This site on cerato-platanin from Agaricales asks a binder to grip a surface made mostly of loops, where acidic side chains and exposed backbone lie among small hydrophobic patches. An antibody Fv must cover those patches without leaving the polar groups beside them buried and unpaired. The structures and binding outcomes described here were all predicted by computer, and none was measured.

Target sequence: MKFALFTKLALLTSATGVLGTTVAYDRAYDDRSAPLTSVACSDGPHGLIVRGYRTFGSLPNFPFIGGAEAVEGYDSANCGSCWNITYTNPAGRNKTISMLAVDGTTRGFVLGLRAADILTGGQAVHLGRVNATAKRVAVSLCRL

Starting Fv: VH: QVQLQQSDAELVKPGASVKISCKASGYVNLFAGSHWAKQKPEQGLEWIGYIVMAKGKTKYNEKFKGKATLTADKSSSTAYMQLNSLTSEDSAVYFCKRDRDGHWGQGTTLTVSS VL: DIQMTQSPASLSVSVGETVTITCRASENEEGLVAWYQQKQGKSPQLLVYAGFYKPDGVPSRFSGSGSGTQYSLKINSLQSEDFGSYYCQHMSMSNYTFGGGTRLEIK

Predicted complex (target, then binder):
């Protein structure tokens, strides 16, 4: 299947619902004192600093913050988007968390270790990168 | 800590083009903005535009559309600015800046002389 | 485009004095203002971002304030290393406009 003639958004998006994706972790997102100037969703009219936030810990959804492929970089219109991410363990049990996108990433999603462990039942370091599904949701679910 | 190294000063003739580089070393968030600014001697700063290295997204000050073209090589963490159709009004120091913590390159002096 | 009118253009003061530099946006465009210091022959350095963020190493004597169209940088108890040029930049609108600058000179 193919589309998207001129579309700069390979995913126009998101009204289609659940997407197959991956989730990795980076401990950088656990640092509540880290400044938002360290991530893509920083200053600029679409950034998070202009909305009054300064550090990761000041975000209402911390520690459920991270990078999303949908954020193409600095001043992305998708800065501050909210994503329900669902992991299914080998026993078939689902776990869902809501992640506030503050940064870009090349592929899928990147959580802090705290959030990734909640998602995976403490298995984030062992698993490294996991398959998951994601759905863009209302920003109120990320407490924004 | 990011350090930014810009290319050497340039002396060029009117009508020529020049390409200024800005290489980042240290930890680099490729999804951050790489901004460019112009400062004429004894004058203030003007924002030219930015590029996002990871995806090539650009945004320009309208004043510099057609004058400046921003590109990047993410594998070497290097941003480039090409300036076209040079005139004496383009003689300035040009700075690159990464992220919002105040990391600026050392500046590249461009002299356009007849 | 937003224009940023920075004042004063220059100021002659003594070590130990307190100064205030202002920037006025041409329109009420809610946003963030960065303040930079530039020494002769050097690159600018960020002092205060968004009126309440300072990078590590920026002395406490520098503070920024303001909202709407009016923004200020205050420097308490000037030190000899504070002389140089100062610029504001509007960081939340599409043109990222700088103010015209303020040269701070020793009296």
């Amino acid at each position: 299947m193919k589309f998207a003639l001129f579309t700069k958004l390979a995913l126009l998006t998101s009204a289609t619902g659940v997407l197959g994706t991956t989730v990795a972790y980076d401990r950088a997102y656990d640092d509540r004192s880290a400044p938002l100037t360290s991530v893509a969703c920083s200053d600029g009219p679409h950034g998070l600093i202009v909305r009054g936030y300064r550090t990761f810990g000041s975000l209402p959804n911390f520690p459920f913050i991270g990078g999303a492929e949908a954020v193409e970089g600095y001043d992305s219109a998708n800065c501050g988007s909210c994503w329900n991410i669902t992991y299914t363990n080998p026993a078939g049990r689902n776990k869902t968390i809501s992640m506030l996108a503050v940064d870009g990433t090349t592929r899928g999603f990147v959580l802090g270790l705290r959030a990734a462990d909640i998602l995976t039942g403490g298995q984030a370091v062992h698993l490294g990168r996991v398959n998951a599904t994601a759905k863009r949701v209302a920003v109120s679910l990320c407490r924004l | 800590q990011v350090q930014l190294q810009q290319s050497d000063a340039e002396l060029v003739k009117p009508g020529a083009s020049v390409k200024i580089s800005c290489k980042a070393s240290g930890y680099v968030n490729l999804f951050a903005g790489s901004h460019w600014a112009k400062q004429k001697p004894e004058q203030g700063l003007e924002w030219i535009g930015y590029i996002v290295m990871a995806k090539g997204k650009t945004k320009y000050n309208e004043k510099f559309k057609g004058k400046a073209t921003l590109t990047a090589d993410k594998s070497s963490s290097t941003a480039y600015m090409q300036l076209n159709s040079l005139t004496s009004e383009d003689s300035a120091v040009y700075f690159c800046k990464r992220d919002r913590d105040g990391h600026w390159g050392q500046g590249t002096t461009l002299t356009v002389s007849s | 485009d937003i224009q940023m009118t920075q004042s004063p253009a220059s100021l002659s003061v003594s070590v130990g004095e307190t100064v205030t530099i202002t920037c006025r946006a041409s329109e009420n465009e809610e946003g963030l203002v960065a303040w930079y210091q530039q020494k002769q022959g050097k690159s600018p350095q960020l002092l205060v971002y968004a009126g309440f963020y300072k990078p590590d190493g920026v002395p406490s004597r520098f503070s920024g304030s303001g909202s709407g169209t009016q923004y200020s940088l205050k420097i308490n108890s000037l030190q000899s290393e504070d002389f140089g040029s100062y610029y504001c930049q509007h960081m939340s609108m599409s043109n990222y406009t700088f103010g015209g600058g303020t040269r701070l000179e020793i009296k």

Numbering runs sequentially along each chain rather than by an antibody scheme. Binder residues are marked heavy or light, and each trial was made from, and compared with, the best design so far.

## Trial 1: heavy 50 and 57

The first trial made the CDR-H2 replacements heavy Y50→G/K57→P. The tyrosine had packed against target Y74, while the lysine formed a salt bridge with target E72 and hydrogen-bonded to the backbone of Y74 and D75. Predicted binding was far weaker, and no reliable pose emerged. Losing the ring may have uncovered Y74, and proline may have distorted the binder's backbone.

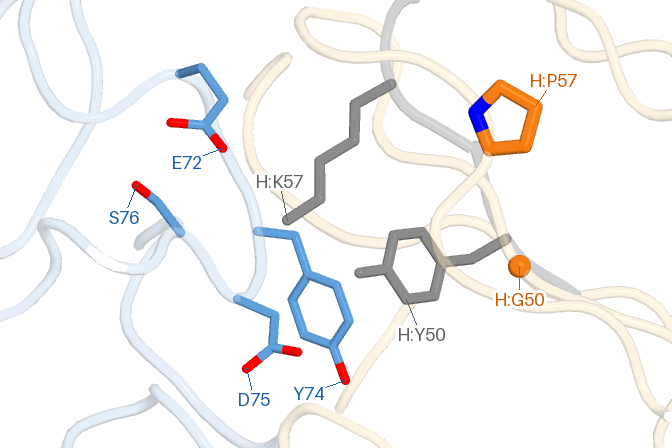
Heavy Y50→G/K57→P laid onto the earlier pose near target E72, Y74, D75 and S76, with old side chains gray, new ones orange and target residues blue. The close-ups each come from a single predicted structure, whose polar contacts are dashed; the text follows the consensus of the predictions, so the two can differ.

## Trial 2: heavy 29 and 50

Heavy N29→S/Y50→N replaced the same tyrosine and a CDR-H1 asparagine that hydrogen-bonded to target D103 and the S38 backbone. The modelled interface deteriorated sharply, leaving the Fv without a dependable placement. Serine may be too short to bridge both partners, and asparagine offers Y74 little surface to rest on.

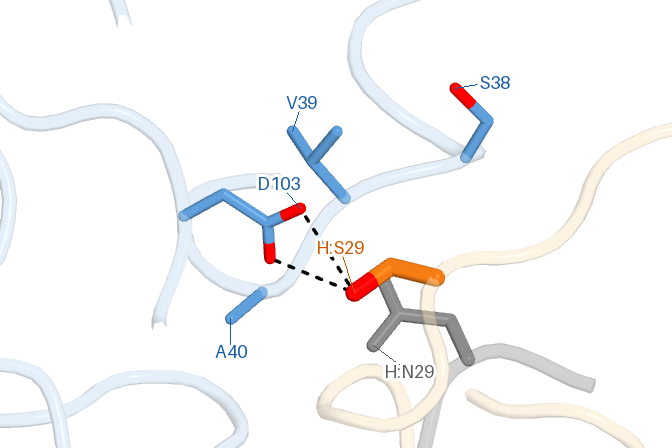
Heavy N29→S with target S38, V39, A40 and D103.

## Trial 3: heavy 100 and light 92

In heavy R100→L/light S92→Y, the CDR-H3 arginine had hydrogen-bonded to target S42 and the backbone of T37 and V39. The CDR-L3 serine only grazed target G44, P45 and V50. By the model, this variant was much less likely to bind.

The leucine packed on target T37 and D43, and the tyrosine on P45 and V50. However, target E72 lost its salt bridge, and D43 lost its contacts with light Y49 and M91. Such scattered losses suggest that the Fv had shifted.

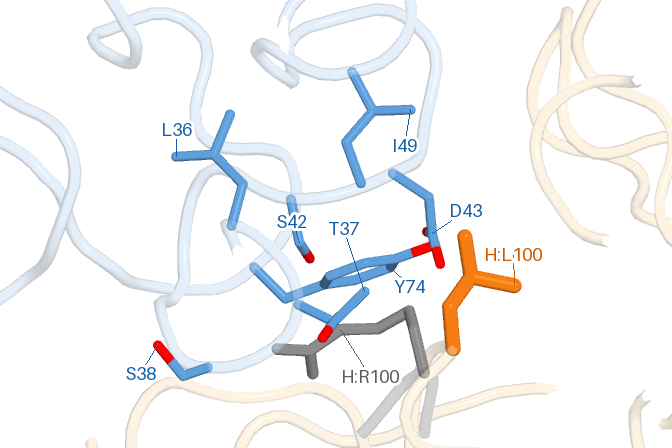
Heavy R100→L among target T37, S42, D43 and I49.

## Trial 4: heavy 50 and 55

Heavy Y50→K/K55→G changed the residues packing on target Y74 and E72, respectively. The pair was predicted to be strongly deleterious, and the model could not settle on a complex. Lysine, like glycine and asparagine before it, lacked a ring to set against Y74, although heavy 50 was never changed alone.

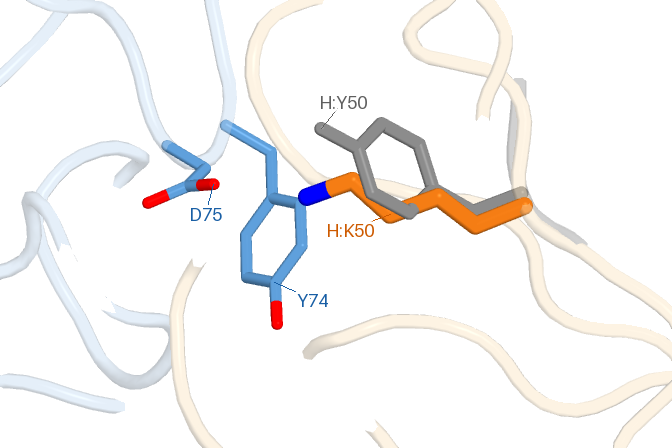
Heavy Y50→K laid onto the earlier pose beside target Y74 and D75.

## Trial 5: light 52 and 92

Light F52→D/S92→Y altered the serine near target P45 and a CDR-L2 phenylalanine that packed on target R54 and hydrogen-bonded to it through its backbone. Predicted binding fell steeply, with no trustworthy pose. Aspartate might in principle pair with arginine, but it gives up the ring's broad contact, and the tyrosine may have crowded its surroundings.

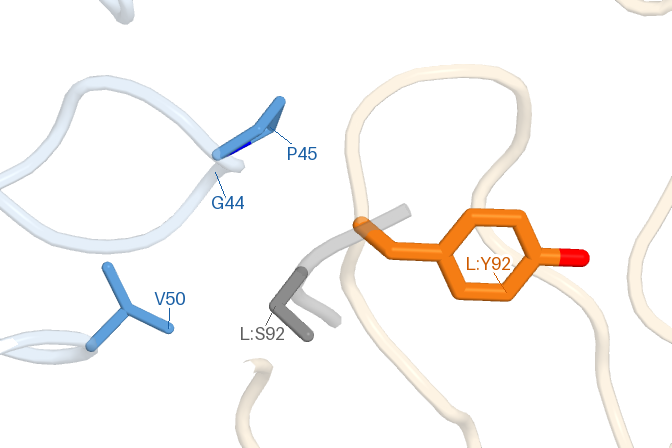
Light S92→Y overlaid on the earlier pose near target G44, P45 and V50.

## Trial 6: heavy 33 and light 52

Heavy G33→W/light F52→W put tryptophans in place of a CDR-H1 glycine that brushed target Y74 and the phenylalanine on target R54. The modelled interface deteriorated greatly, and its geometry became uncertain. Either position may have lacked room for so large a ring.

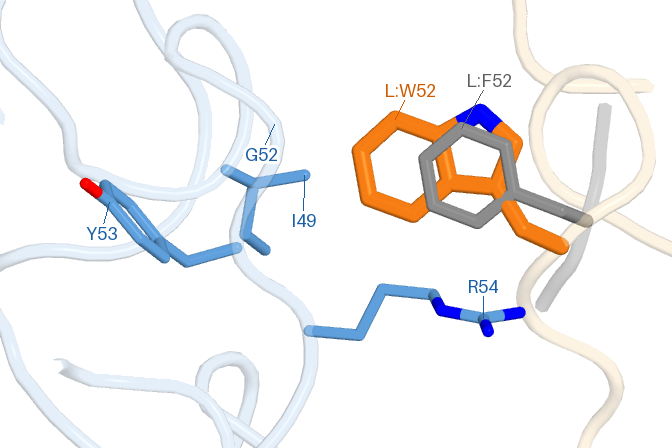
Light F52→W laid onto the earlier pose with target I49, G52, Y53 and R54.

## Trial 7: light 52 and 92

Light F52→I/S92→T introduced branched side chains at the contact with target R54 and the marginal one near target P45. The model rated binding far less likely and found no convincing arrangement. With aspartate and tryptophan also faring badly, light 52 may need phenylalanine's particular shape, though the accompanying replacements could be responsible.

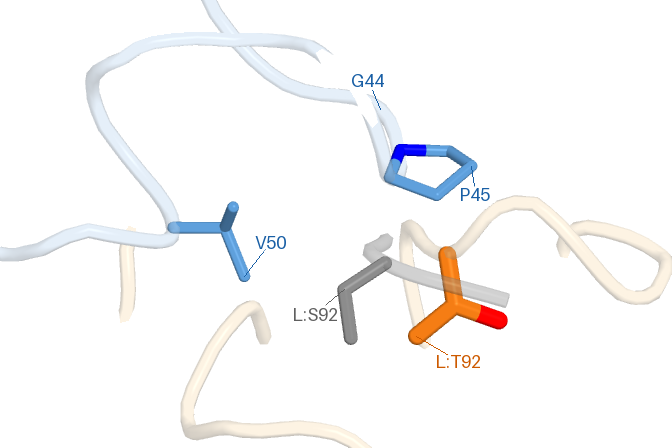
Light S92→T overlaid on the earlier pose beside target G44, P45 and V50.

## Trial 8: heavy 100 and light 32

Heavy R100→L/light L32→I again replaced the arginine bonded to target T37, V39 and S42, now together with a CDR-L1 leucine that lay against target I49 and V50. Predicted binding was stronger, and this became the best design so far.

Heavy L100 packed on target T37, D43 and I49, and light I32 on P45 and V50. Heavy D99 and D101 gained packing on T37, and light Y49 moved its hydrogen bond from target D43 to the G44 backbone, while light M91 and Y96 lost contacts with G44. Closer nonpolar packing may have outweighed the lost hydrogen bonds. Since the same leucine appeared in trial 3, its value evidently depended on the accompanying light chain residues.

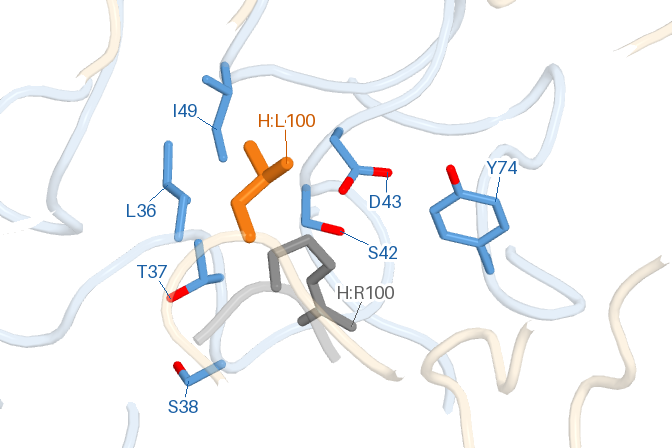
Heavy R100→L with target T37, S42, D43 and I49.

## Trial 9: heavy 33 and light 53

Heavy G33→T/light Y53→S changed the glycine beside target Y74 and a CDR-L2 tyrosine that now packed on target I49 and R54. The effect was predicted to be severely deleterious, and no pose could be trusted. Serine probably could not cover both residues, while threonine added bulk where space may have been scarce.

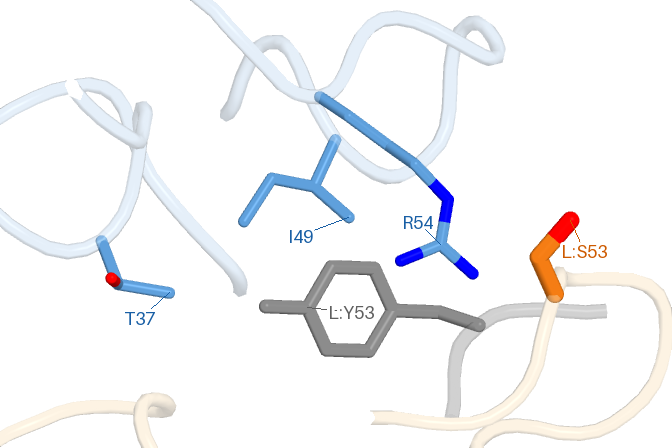
Light Y53→S laid onto the earlier pose near target T37, I49 and R54.

## Trial 10: heavy 31 and light 32

Heavy F31→D/light I32→E placed acids at two nonpolar contacts. The CDR-H1 phenylalanine had lain on target G73, G104 and T105, with a backbone hydrogen bond to Y74, and the isoleucine on target P45 and V50. Predicted binding was much weaker, with no clear docking position. Burying carboxylates is costly, and nearby target E72 and D103 may have repelled the aspartate.

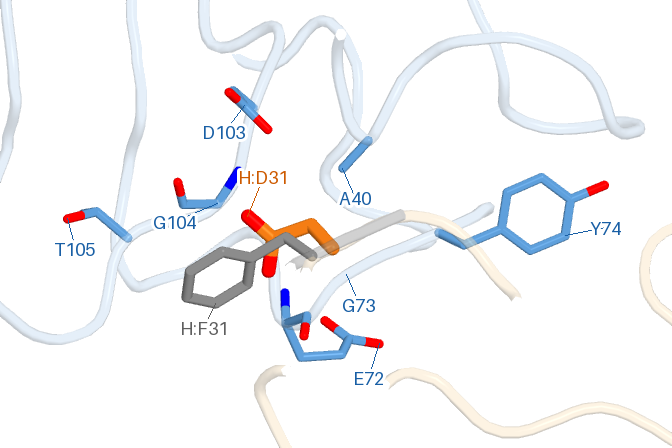
Heavy F31→D overlaid on the earlier pose among target E72, G73, D103, G104 and T105.

## Trial 11: heavy 101 and light 96

Before heavy D101→E/light Y96→F, the CDR-H3 aspartate hydrogen-bonded to and packed on target T37, and the CDR-L3 tyrosine did the same with target Y74. The modelled interface deteriorated. Glutamate scarcely reached T37, while phenylalanine packed on target P45 and Y74 but lacked the hydroxyl. Both hydrogen bonds were gone, which plausibly explained the decline.

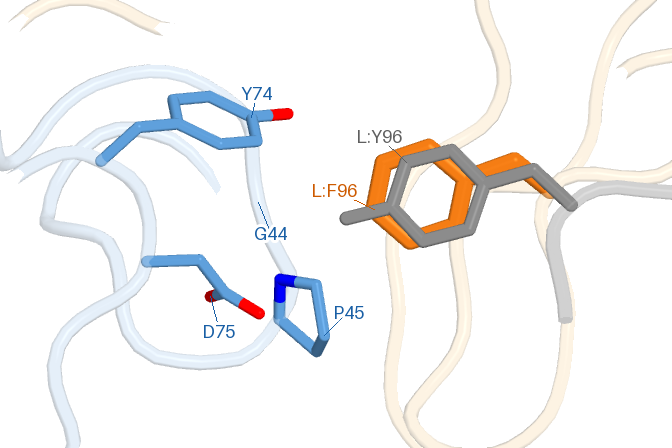
Light Y96→F with target G44, P45, Y74 and D75.

## Trial 12: heavy 101 and light 96

Heavy D101→Y/light Y96→V revisited those partners of target T37 and Y74. Predicted binding was weaker. The new tyrosine packed on target D43 and made a backbone hydrogen bond to it, but valine held no lasting contact.

Heavy D99 left target T37 for S42 and Y74, coming close to the like charge of D43, and target I49 lost its packing with heavy L100 and light Y53. Repulsion and lost contacts probably outweighed the gains.

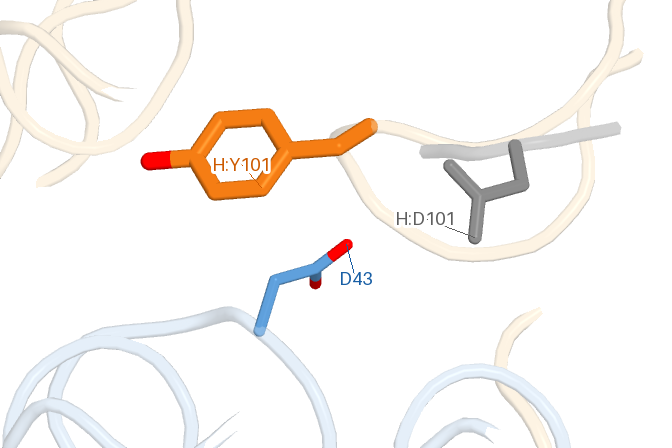
Heavy D101→Y near target D43, with the old binder laid onto the new pose.

## Trial 13: heavy 31 and light 53

Heavy F31→L/light Y53→R exchanged the ring on target G73, G104 and T105 and the ring on target I49 and R54. By the model, binding became far less likely, and the pose was unresolved. Leucine may fit glycine-rich backbone less well than a flat ring does, and arginine would bring positive charge close to R54.

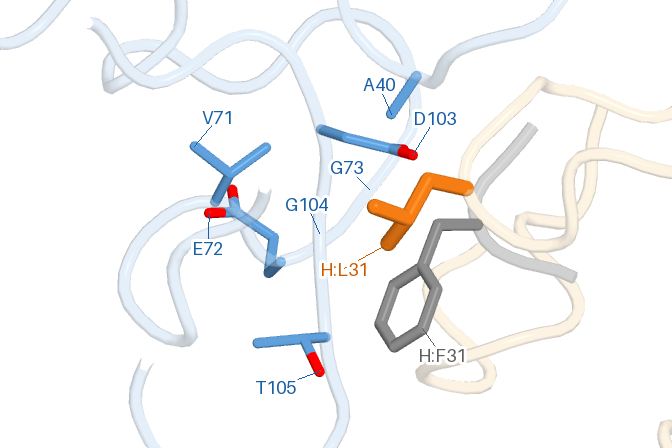
Heavy F31→L laid onto the earlier pose near target E72, G73, G104 and T105.

## Trial 14: heavy 33 and light 92

Heavy G33→P/light S92→N concerned residues that only skimmed target Y74 and P45, respectively. Predicted binding weakened drastically, and no credible complex remained. Such faint contacts did not explain the result. Given the tryptophan and threonine variants, heavy 33 may require glycine's small size or backbone freedom.

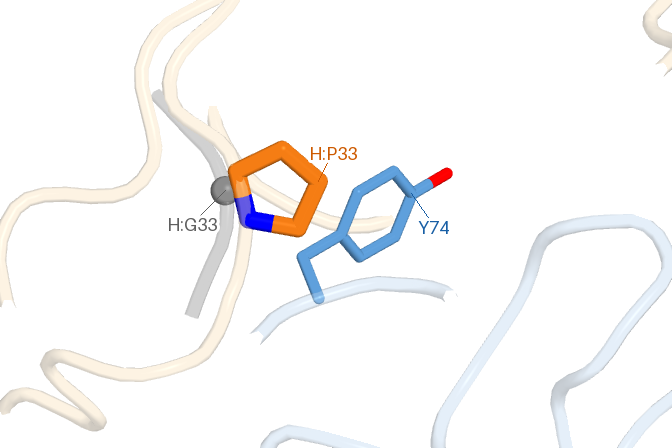
Heavy G33→P overlaid on the earlier pose beside target Y74.

## Trial 15: heavy 27 and 55

Heavy Y27→W/K55→E replaced a CDR-H1 tyrosine at the fringe of target D26 and A28, and the lysine against target E72. The modelled interface deteriorated badly, without a well-defined pose. Glutamate may have been repelled by E72, and like the glycine of trial 4 it removed a positive charge there. The tryptophan's role was unclear.

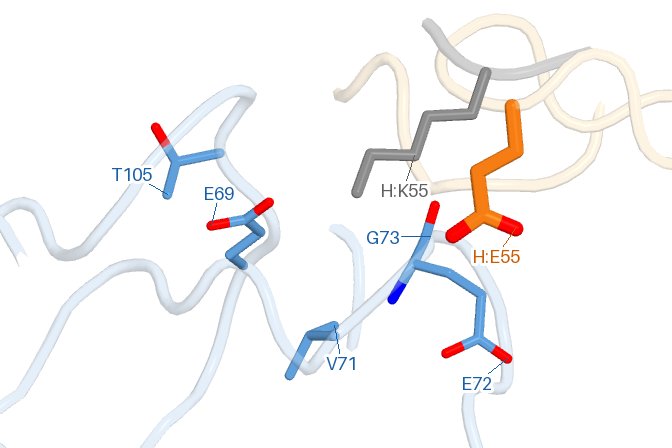
Heavy K55→E laid onto the earlier pose near target E69, V71, E72, G73 and T105.

## Trial 16: heavy 32 and 57

Heavy A32→V/K57→I changed a CDR-H1 alanine in faint contact with target Y74, and the lysine that paired with target E72 and hydrogen-bonded to the Y74 backbone. The combination was predicted to be beneficial and was carried forward.

Valine packed on target V39, while isoleucine and heavy F31 both packed on E72. Heavy L100 lost contact with target I49. The added packing apparently compensated for an exposed salt bridge, though neither replacement could be credited alone.

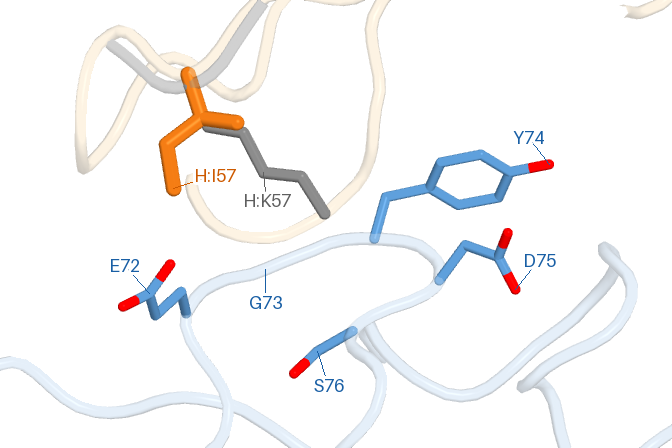
Heavy K57→I with target E72, G73, Y74, D75 and S76.

## What the predictions favor

The best design overall came from trial 16 and carried heavy A32→V/K57→I/R100→L/light L32→I. Its predicted binding was far stronger than that of the starting Fv, and its interface was modelled with confidence.

Final Fv: VH: QVQLQQSDAELVKPGASVKISCKASGYVNLFVGSHWAKQKPEQGLEWIGYIVMAKGITKYNEKFKGKATLTADKSSSTAYMQLNSLTSEDSAVYFCKRDLDGHWGQGTTLTVSS VL: DIQMTQSPASLSVSVGETVTITCRASENEEGIVAWYQQKQGKSPQLLVYAGFYKPDGVPSRFSGSGSGTQYSLKINSLQSEDFGSYYCQHMSMSNYTFGGGTRLEIK

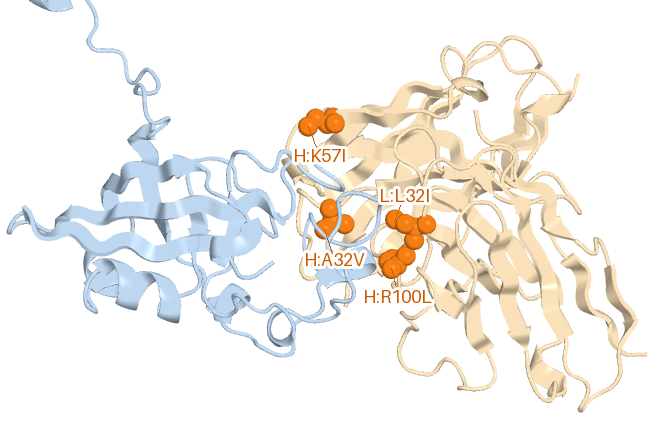
The final complex, with the target pale blue, the binder pale orange and side chains that differ from the start as orange spheres.

The predictions favor enclosing target Y74 with heavy H35, Y50 and V52 and light Y96, and laying the flat ring of heavy F31 over target G73, G104 and T105. They also favor aromatic light Y49, F52 and Y53 around target I49, with target R54 met by light Y53 and the salt bridge from light D56.

Medium aliphatic side chains suited heavy 32 against target V39, heavy 57 against E72, heavy 100 against T37 and D43, and light 32 against P45 and V50. The hydrogen bonds to preserve run from heavy N29 to target S38 and D103, from heavy D101 to T37, and from light Y96 to Y74.

The predictions argue against removing the interface rings, enlarging heavy G33 or light S92, burying acids on nonpolar patches, and placing like charges beside target D43, E72 or R54. Because every trial changed two residues, these preferences are inferences from pairs, and a replacement may behave differently in another combination.